Researcher: The target is a BACON domain-containing protein from Bacteroidota: MITCLLFGVIAQANVNLRYYNKDSKTHKFEVKIAGSTKTVEFGSSRTASVTIQGGSEKAEIKTDCGWITVTNNSKIEIKDGCIVIK

The starting antibody Fv, numbered sequentially along each chain, is: VH: EVQLVQSGAEVKKPGESLKISCKGSGYDFTDYAIGWVRQMPGKGLEWMGDIYPKKSYTTYSEKFKVQVTISADKSISTAYLQWSSLKASDTAMYYCARIRGKYYSNPIRYFAYWGQGTLVTVSS VL: DIVMTQTPLSLSVTPGQPASISCRSSQSVLGSNGNSYLHWYLQKPGQSPQLLIYKASNRASGVPDRFSGSGSGTDFTLKISRVEAEDVGVYYCSQSFGRELTFGQGTKVEIK

Modelled complex:
């Protein structure tokens, strides 16, 4: 017998973002999630997904235009180094 | 014409709950964040937080995050500011305001449209 | 928090004369894209605040051209080239670069 609870929703909250980077440069932004700091890369001129792992459904991202908080499953656009939540 | 219309003035006692409203019209309500700004009598402006209704995404000032709840009902184009237990120090004018630009981003958190204000008086 | 400090806190102006208000931020509000995320509001007596200037130097819709903003980074100025009676009220600067949005303490402008 396989118990679905072993594969159920555990407190492994992450922030999955769907992004469109309209800039011709790859952006590497500082991200704070659940007290940890890391760098996350957003590839140039593309639409893609990125997962920010860290045990929270919220993350704070320092962009070229200041800090913004994002949540799991947000759709974002990056232009002129700024993040816009769609 | 973009308009933000707030609920009327309130007179309350300490310990009571309160929910005040801000109804947006003349635009797609879900596409623009609504911020809440407090002005204590004779004092300046204080940002309390904002909501992006499309995602129910909220951002709170650290000062206010444990004191108030910000919410919205997209079906009636209305944002809310709510206290579970009012204090006399909550006596103030409360404004709702809409960001100038579409969607939500830190750089666009400046408010081009303002409600008329809701005066909340909390006294014994 | 980015603290916004306005000077002066009060200003009496003869009608038709210029006025100038300074706003200083405790940290830079300049983005690497060249924009300064500093904004100006006017609250006329008995009224809601209204946006005057956004991103340091851009006039909001309907704002007369006697209002201008300048500055970058940490030091900003709002100028009124010729003060009119309708310009009385409290002027606030605000920044949207930091995690929290903050306002200056306000500058009250009165007519002599």
């Amino acid at each position: 017998m396989i118990t679905c609870l072993l594969f159920g929703v555990i407190a492994q909250a992450n922030v999955n973002l769907r992004y469109y980077n309209k800039d011709s440069k790859t952006h590497k932004f500082e991200v704070k999630i659940a007290g940890s700091t890391k760098t996350v890369e957003f590839g140039s001129s593309r639409t893609a997904s990125v997962t920010i792992q860290g045990g929270s459904e919220k993350a704070e991202i320092k962009t070229d235009c200041g800090w913004i908080t994002v949540t799991n499953n947000s759709k974002i656009e990056i232009k002129d180094g700024c993040i816009v939540i769609k | 014409e973009v308009q933000l219309v707030q609920s009327g003035a309130e007179v309350k006692k300490p310990g009571e709950s309160l929910k005040i409203s801000c109804k947006g019209s003349g635009y797609d309500f879900t596409d623009y964040a609504i911020g809440w700004v407090r002005q204590m009598p004779g004092k300046g402006l204080e940002w309390m937080g904002d909501i992006y209704p499309k995602k129910s995404y909220t951002t709170y000032s650290e000062k206010f995050k444990v004191q108030v709840t910000i919410s919205a009902d997209k079906s009636i184009s209305t944002a809310y500011l709510q206290w579970s237990s009012l204090k006399a120090s909550d006596t103030a004018m409360y404004y709702c305001a809409r960001i100038r630009g579409k969607y939500y981003s830190n750089p666009i958190r400046y408010f081009a449209y303002w409600g008329q204000g809701t005066l909340v008086t909390v006294s014994s | 928090d980015i603290v916004m400090t306005q000077t002066p806190l009060s200003l009496s102006v003869t009608p038709g004369q210029p006025a100038s208000i300074s706003c200083r931020s405790s940290q830079s509000v300049l983005g690497s894209n060249g924009n300064s995320y500093l904004h100006w509001y006017l609250q006329k007596p008995g009224q809601s605040p209204q946006l005057l200037i956004y991103k340091a130097s851009n006039r909001a819709s309907g704002v007369p051209d006697r209002f201008s903003g300048s500055g970058s980074g940490t030091d900003f100025t709002l100028k009124i080239s010729r003060v009119e009676a309708e310009d009385v009220g409290v002027y606030y600067c605000s920044q949207s670069f930091g995690r929290e949005l903050t306002f200056g303490q306000g500058t009250k402008v009165e007519i002599k």

Modeller: All structures and outcomes here are computed, not measured in experiments.

Researcher: For the first trial, the claim is that heavy Ser105→Asn improves on the starting design. Agree or disagree?

Modeller: Disagree; it is predicted to bind worse. In CDR-H3, the serine hydrogen-bonds to the backbone of target Ile83 and rests against target Val84. The variant cannot be placed reliably, so its contacts are unknown, but asparagine may be too long for this spot. The starting design remains the reference.

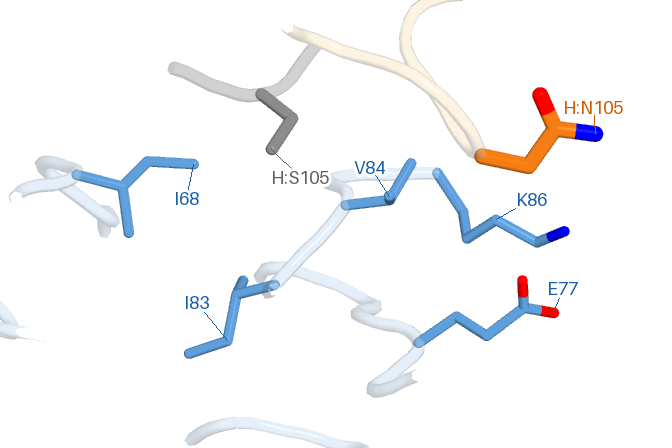
Heavy Ser105→Asn is overlaid on the earlier pose, with the old side chain gray, the new one orange, and target residues including Ile83 and Val84 blue. The close-ups each come from a single predicted structure, whose polar contacts are dashed; the text counts only contacts that most of the models share.

Researcher: Is heavy Lys55→His going to bind the target worse?

Modeller: No, about equally, by prediction. This CDR-H2 lysine only grazes target Lys86, while histidine lies against it and hydrogen-bonds to its backbone. Other contacts come and go: heavy Tyr57, for instance, trades a hydrogen bond with the backbone of target Thr69 for one with target Ser74. Gains and losses may cancel, and the mutation is left behind.

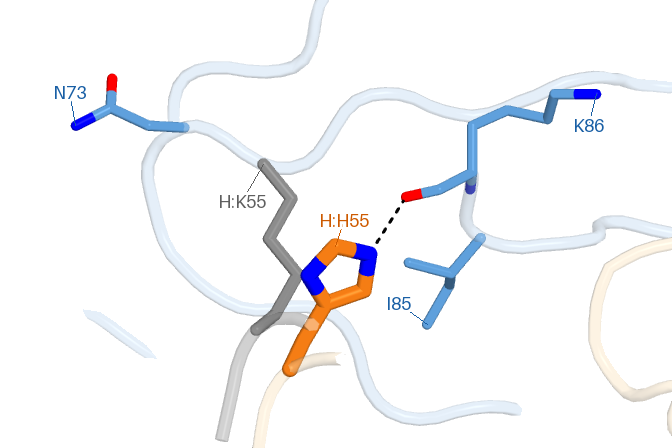
Heavy Lys55→His is shown with target Asn73, Ile85 and Lys86.

Researcher: Up, down or flat: how does light Ser32→Tyr affect binding?

Modeller: Flat, as modelled. Either residue at this CDR-L1 position touches target Asp64 and shares a backbone-to-backbone hydrogen bond with it. The ring finds no new partner, and some contact with target Trp67 is lost elsewhere. The reference is unchanged.

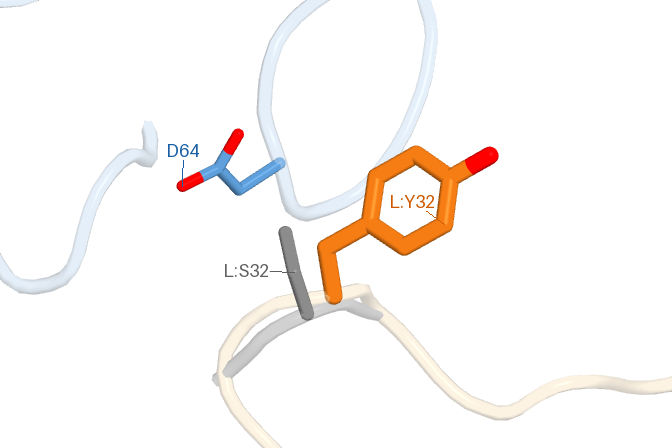
Light Ser32→Tyr is shown with target Asp64.

Researcher: Were the binder to carry light Ser32→Arg, how would it fare?

Modeller: It is predicted to do better than the reference. Arginine keeps the serine's contacts and adds a salt bridge to target Asp64. Since tyrosine brings no benefit here, the likely cause is the positive charge meeting an acidic loop residue. The gain comes although heavy Tyr57 loses its hydrogen bond to target Thr69 and heavy Asn106 eases off target Trp67. This variant becomes the reference.

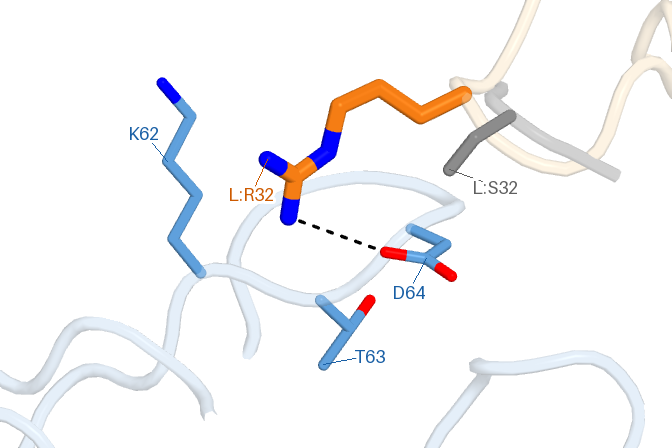
Light Ser32→Arg is shown with target Lys62, Thr63 and Asp64.

Researcher: How does heavy Asn106→Pro look for binding?

Modeller: Poor; predicted binding deteriorates. In the reference, this CDR-H3 asparagine only brushes target Trp67. Proline settles against target Cys65 and Cys82, but heavy Tyr52 loses its hydrogen bond to the backbone of target Ile85. Proline restricts the backbone, and next to heavy Pro107 it may impose an awkward loop shape. The reference stands.

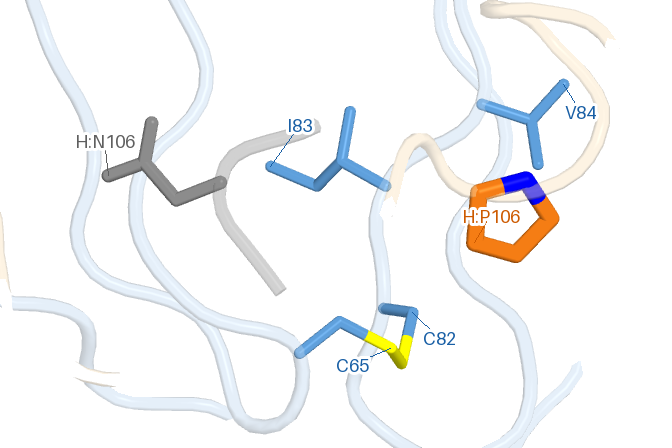
Heavy Asn106→Pro is shown with target Cys65 and Cys82, the old binder overlaid on the new pose.

Researcher: The claim is that heavy Tyr52→Trp makes a better binder than the reference. Agree or disagree?

Modeller: Disagree; computed binding is worse. This CDR-H2 tyrosine lies against target Ile85 and Lys86 and hydrogen-bonds to their backbone. Tryptophan hardly reaches Ile85, and heavy Tyr103 and Ser105 both come away from target Val84. The larger ring probably fits badly and disturbs the neighbouring loop, so tyrosine stays.

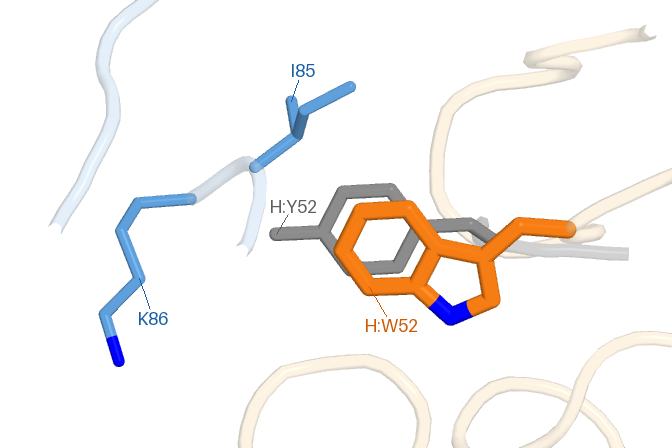
Heavy Tyr52→Trp is shown with target Ile85 and Lys86.

Researcher: Is heavy Tyr104→Ile going to bind worse?

Modeller: Yes, worse in the prediction. The backbone of this CDR-H3 tyrosine hydrogen-bonds to that of Ile85, in a target strand. Isoleucine loses that bond and merely skims target Ile83, Val84 and Ile85, while heavy Tyr103 and Ser105 lose their hold on Val84. A side chain that branches so near the backbone may hinder the pairing. The mutation is dropped.

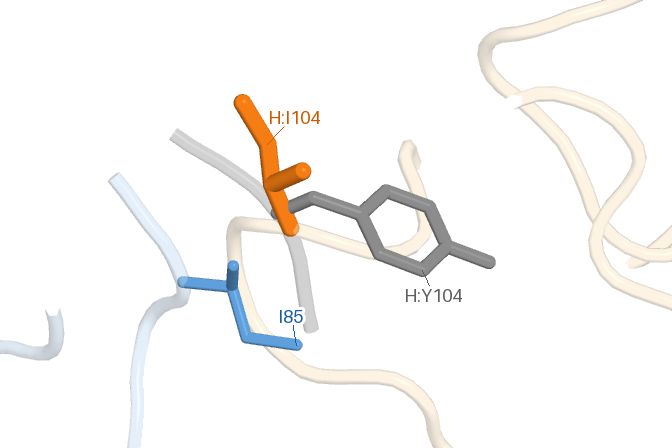
Heavy Tyr104→Ile is shown with target Ile85.

Researcher: Up, down or flat: what does heavy Tyr52→Phe do?

Modeller: Predicted binding is flat. Removing the hydroxyl costs the hydrogen bonds to target Ile85 and Lys86, leaving only faint contact with Ile85, while heavy Pro107 gains contact with target Cys82. Those bonds therefore seem dispensable, which points to size or shape as the trouble with tryptophan. The reference keeps its tyrosine.

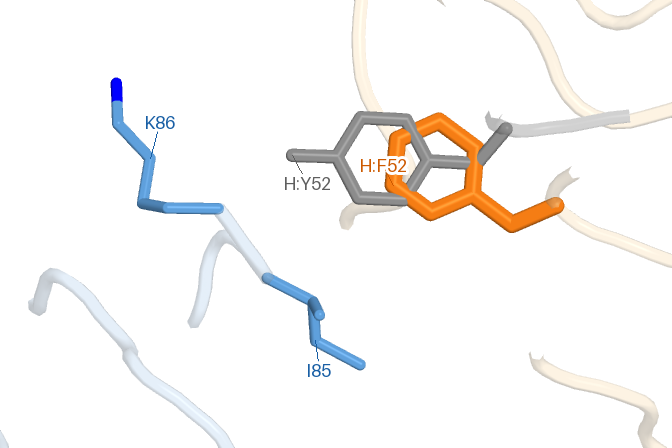
Heavy Tyr52→Phe is shown with target Ile85 and Lys86.

Researcher: With heavy Pro107→Ala, how would the binder fare against the reference?

Modeller: Likely better, according to the prediction. The CDR-H3 proline sits against target Cys65, whereas alanine meets both Cys65 and Cys82. A methyl group may nestle more easily against these nonpolar side chains, or the loop may benefit from a freer backbone. Alanine joins light Arg32 in the new reference.

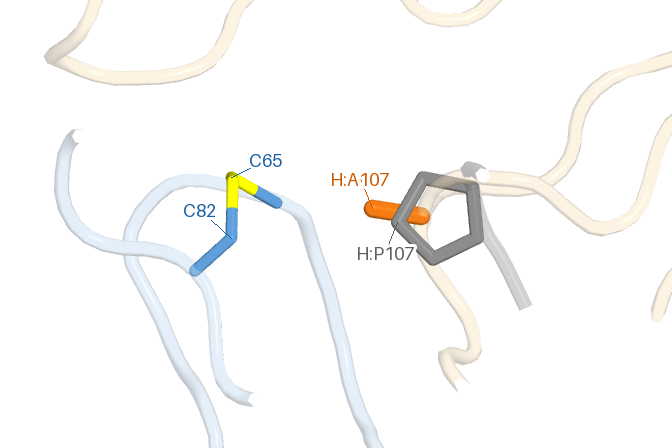
Heavy Pro107→Ala is shown with target Cys65 and Cys82.

Researcher: How does heavy Lys55→His/Tyr104→Phe look?

Modeller: Unremarkable, with modelled binding about the same. Histidine replaces the lysine's glancing contacts with a hydrogen bond to the backbone of target Lys86. Phenylalanine, like the tyrosine in this reference, leans on target Ile68 and Ile85 and pairs with the backbone of Ile85. That suggests the ring suffices for these hydrophobic partners. Neither mutation is adopted from this trial.

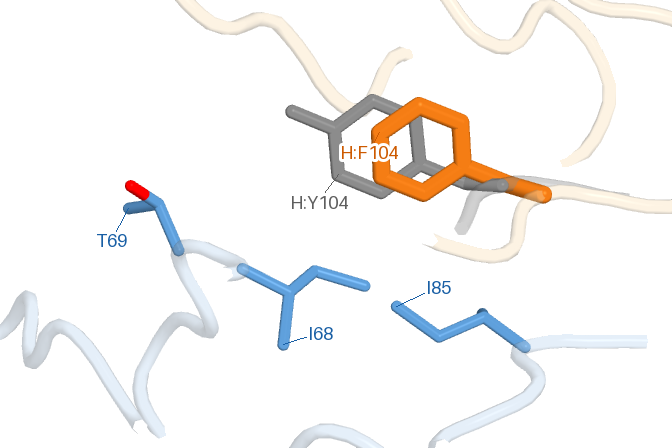
Heavy Tyr104→Phe is shown with target Ile68, Thr69 and Ile85.

Researcher: The claim is that light Asn33→Asp/Tyr37→Ser beats the reference. Agree or disagree?

Modeller: Disagree; it is predicted to bind far worse. In CDR-L1, Asn33 hydrogen-bonds to the backbone of target Asp80, and light Tyr37 covers target Cys65. No trustworthy pose emerges for the variant. Aspartate could be repelled by target Asp64 and Asp80, and serine lacks the ring's surface, but this trial cannot separate the effects. Both are discarded.

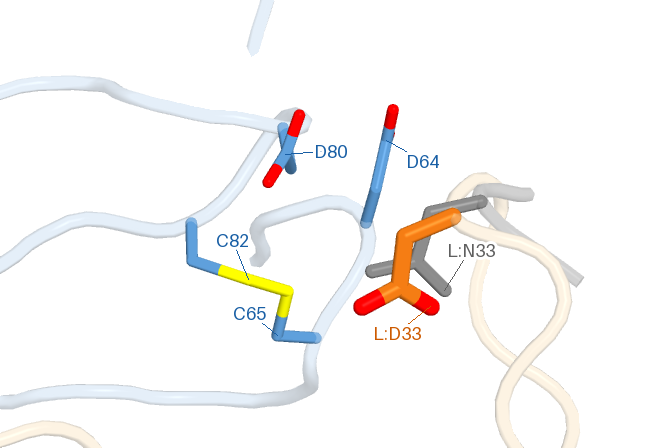
Light Asn33→Asp is overlaid on the earlier pose, with target Asp64, Cys65, Asp80 and Cys82.

Researcher: Is light Asn33→Ser going to bind worse?

Modeller: Yes, it is expected to. Serine loses the hydrogen bond to the backbone of target Asp80 and makes only marginal contact with that residue and target Asp64. Heavy Tyr52 also loses its bond to target Ile85. Serine is probably too short to stand in for the amide, so asparagine stays.

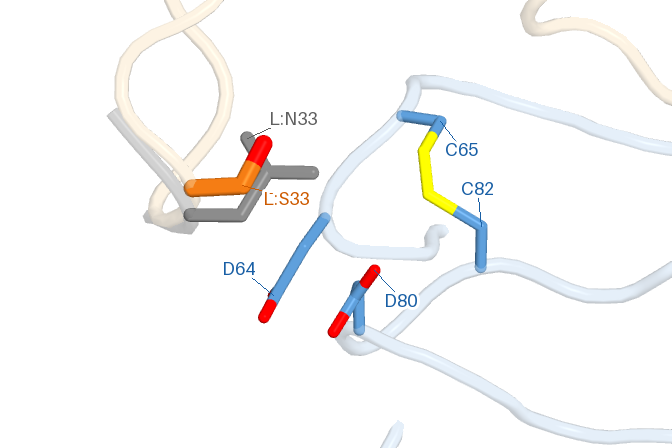
Light Asn33→Ser is shown with target Asp64, Cys65, Asp80 and Cys82.

Researcher: Up, down or flat for light Gly31→Ser?

Modeller: Sharply down, as computed. This CDR-L1 glycine scarcely meets target Asp64, and serine adds a hydrogen bond to that residue's backbone, so the contacts do not explain the result. Perhaps the loop needs a conformation that glycine adopts more easily. The reference keeps glycine.

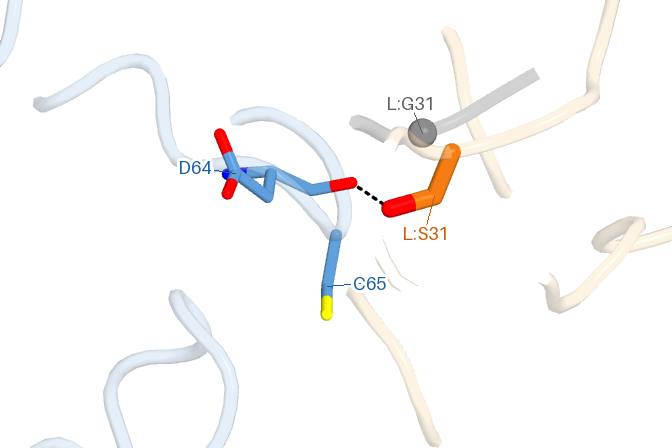
Light Gly31→Ser is shown with target Asp64 and Cys65.

Researcher: Were the binder to carry heavy Tyr57→Ser, how would it fare?

Modeller: Far worse than the reference, by prediction. The CDR-H2 tyrosine rests on target Thr71 and Ile85, whereas serine only just reaches Thr71. Heavy Tyr52 also loses packing against target Lys86. A new hydrogen bond between the backbone of heavy Thr58 and target Lys58 apparently cannot make up for the missing ring. Tyrosine is retained.

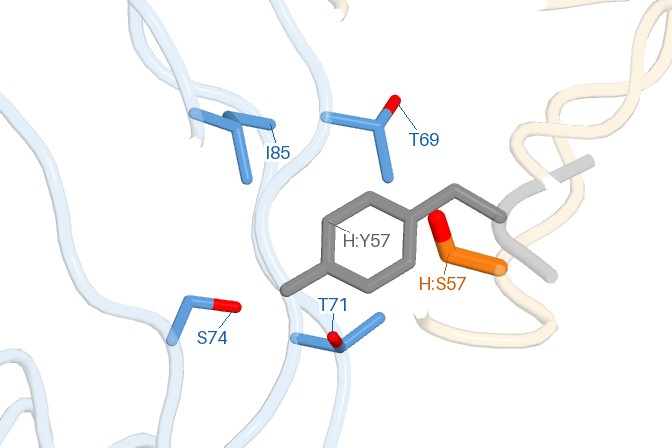
Heavy Tyr57→Ser is shown with target Thr69, Thr71, Ser74 and Ile85.

Researcher: How does heavy Tyr104→Phe/Asn106→Pro look for binding?

Modeller: Promising: predicted binding improves, and both mutations enter the reference. Phenylalanine keeps the backbone pairing with target Ile85 but loses the packing against target Ile68 and Ile85. Proline retains the asparagine's contact with target Ile68 and gives up target Trp67. Elsewhere, heavy Tyr103 gains contact with target Ile85, light Phe97 and Arg99 lose contacts with target Trp67, and light Arg99 loses its salt bridge to target Glu60.

These changes, mostly losses, do not explain the gain, and neither mutation can take sole credit. Unlike in the earlier proline trial, heavy positions 104 and 107 now hold phenylalanine and alanine, so proline's effect may depend on its neighbours.

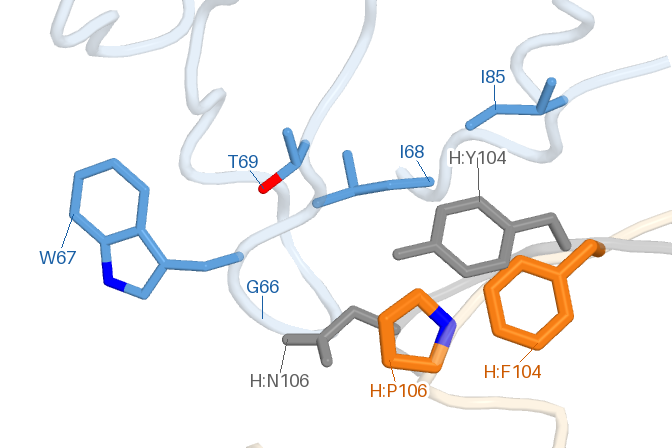
Heavy Tyr104→Phe/Asn106→Pro is shown with target Trp67, Ile68 and Ile85.

Researcher: The claim is that heavy Tyr103→Asn/light Arg32→Ser improves on the reference. Agree or disagree?

Modeller: Disagree; modelled binding is far worse. Heavy Tyr103 in CDR-H3 spans target Val84, Ile85 and Lys86, while asparagine only grazes Val84 and Ile85. Light Ser32 keeps the backbone bond to target Asp64 but replaces the salt bridge with a hydrogen bond. Heavy Phe104 and Pro106 gain contacts as heavy Tyr52 and light Asn33 lose some. The earlier arginine trial suggests that losing the charge contributes, but the ring's share is unknown. Neither mutation is kept.

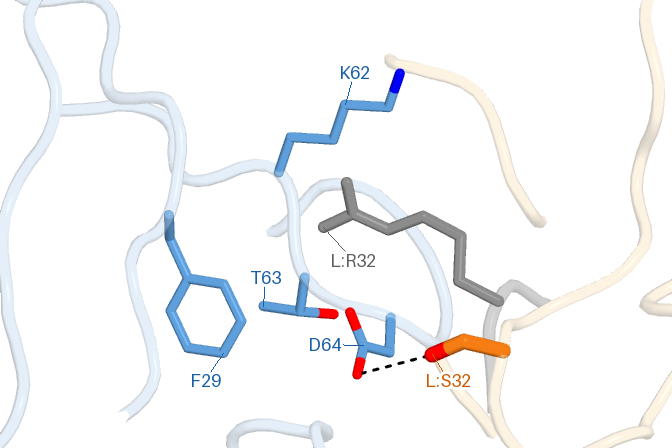
Light Arg32→Ser is shown with target Phe29, Lys62, Thr63 and Asp64.

Researcher: Which design is best overall?

Modeller: The one with heavy Tyr104→Phe/Asn106→Pro/Pro107→Ala and light Ser32→Arg, which is predicted to bind far better than the start and has a confidently modelled interface. Its sequence is: VH: EVQLVQSGAEVKKPGESLKISCKGSGYDFTDYAIGWVRQMPGKGLEWMGDIYPKKSYTTYSEKFKVQVTISADKSISTAYLQWSSLKASDTAMYYCARIRGKYFSPAIRYFAYWGQGTLVTVSS VL: DIVMTQTPLSLSVTPGQPASISCRSSQSVLGRNGNSYLHWYLQKPGQSPQLLIYKASNRASGVPDRFSGSGSGTDFTLKISRVEAEDVGVYYCSQSFGRELTFGQGTKVEIK

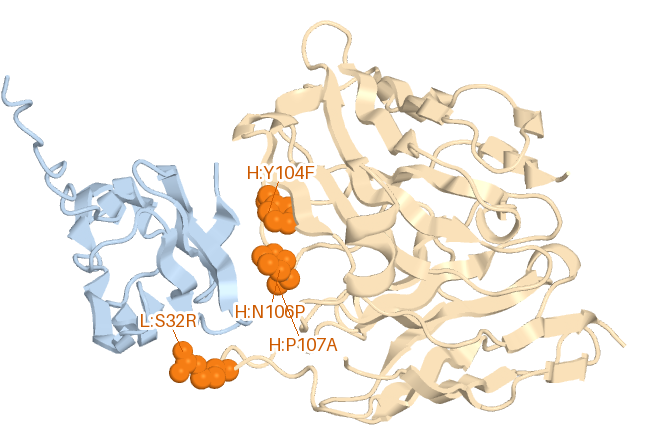
The final complex shows the target in pale blue and the binder in pale orange, with side chains that differ from the start as orange spheres.

Researcher: What does this target want from a binder?

Modeller: Along the target strand from Ile83 to Ile85, the predictions favor hydrogen bonds to the backbone, flanked by aromatic rings. That means serine at heavy 105 and tyrosine or phenylalanine at heavy 52 and 104. Heavy Tyr103 covers the same stretch, though it is never changed alone. Heavy Tyr57 is strongly preferred to serine, even though it is not among the final model's main contacts.

Around target Asp64, Cys65, Asp80 and Cys82, they favor a positive arginine at light 32, glycine at light 31, asparagine at light 33 and a small alanine at heavy 107. Light Tyr37 and Phe97 supply rings against target Cys65, although neither is tested alone. Proline at heavy 106 is favored only in the loop that also has heavy Phe104 and Ala107.

The predictions argue against tryptophan at heavy 52, isoleucine at heavy 104, asparagine at heavy 105, serine at light 31 or 33, and replacing interface rings with small polar side chains. They also caution against choosing a mutation just for an added hydrogen bond, which brings no predicted gain at heavy 55 and accompanies a large loss at light 31.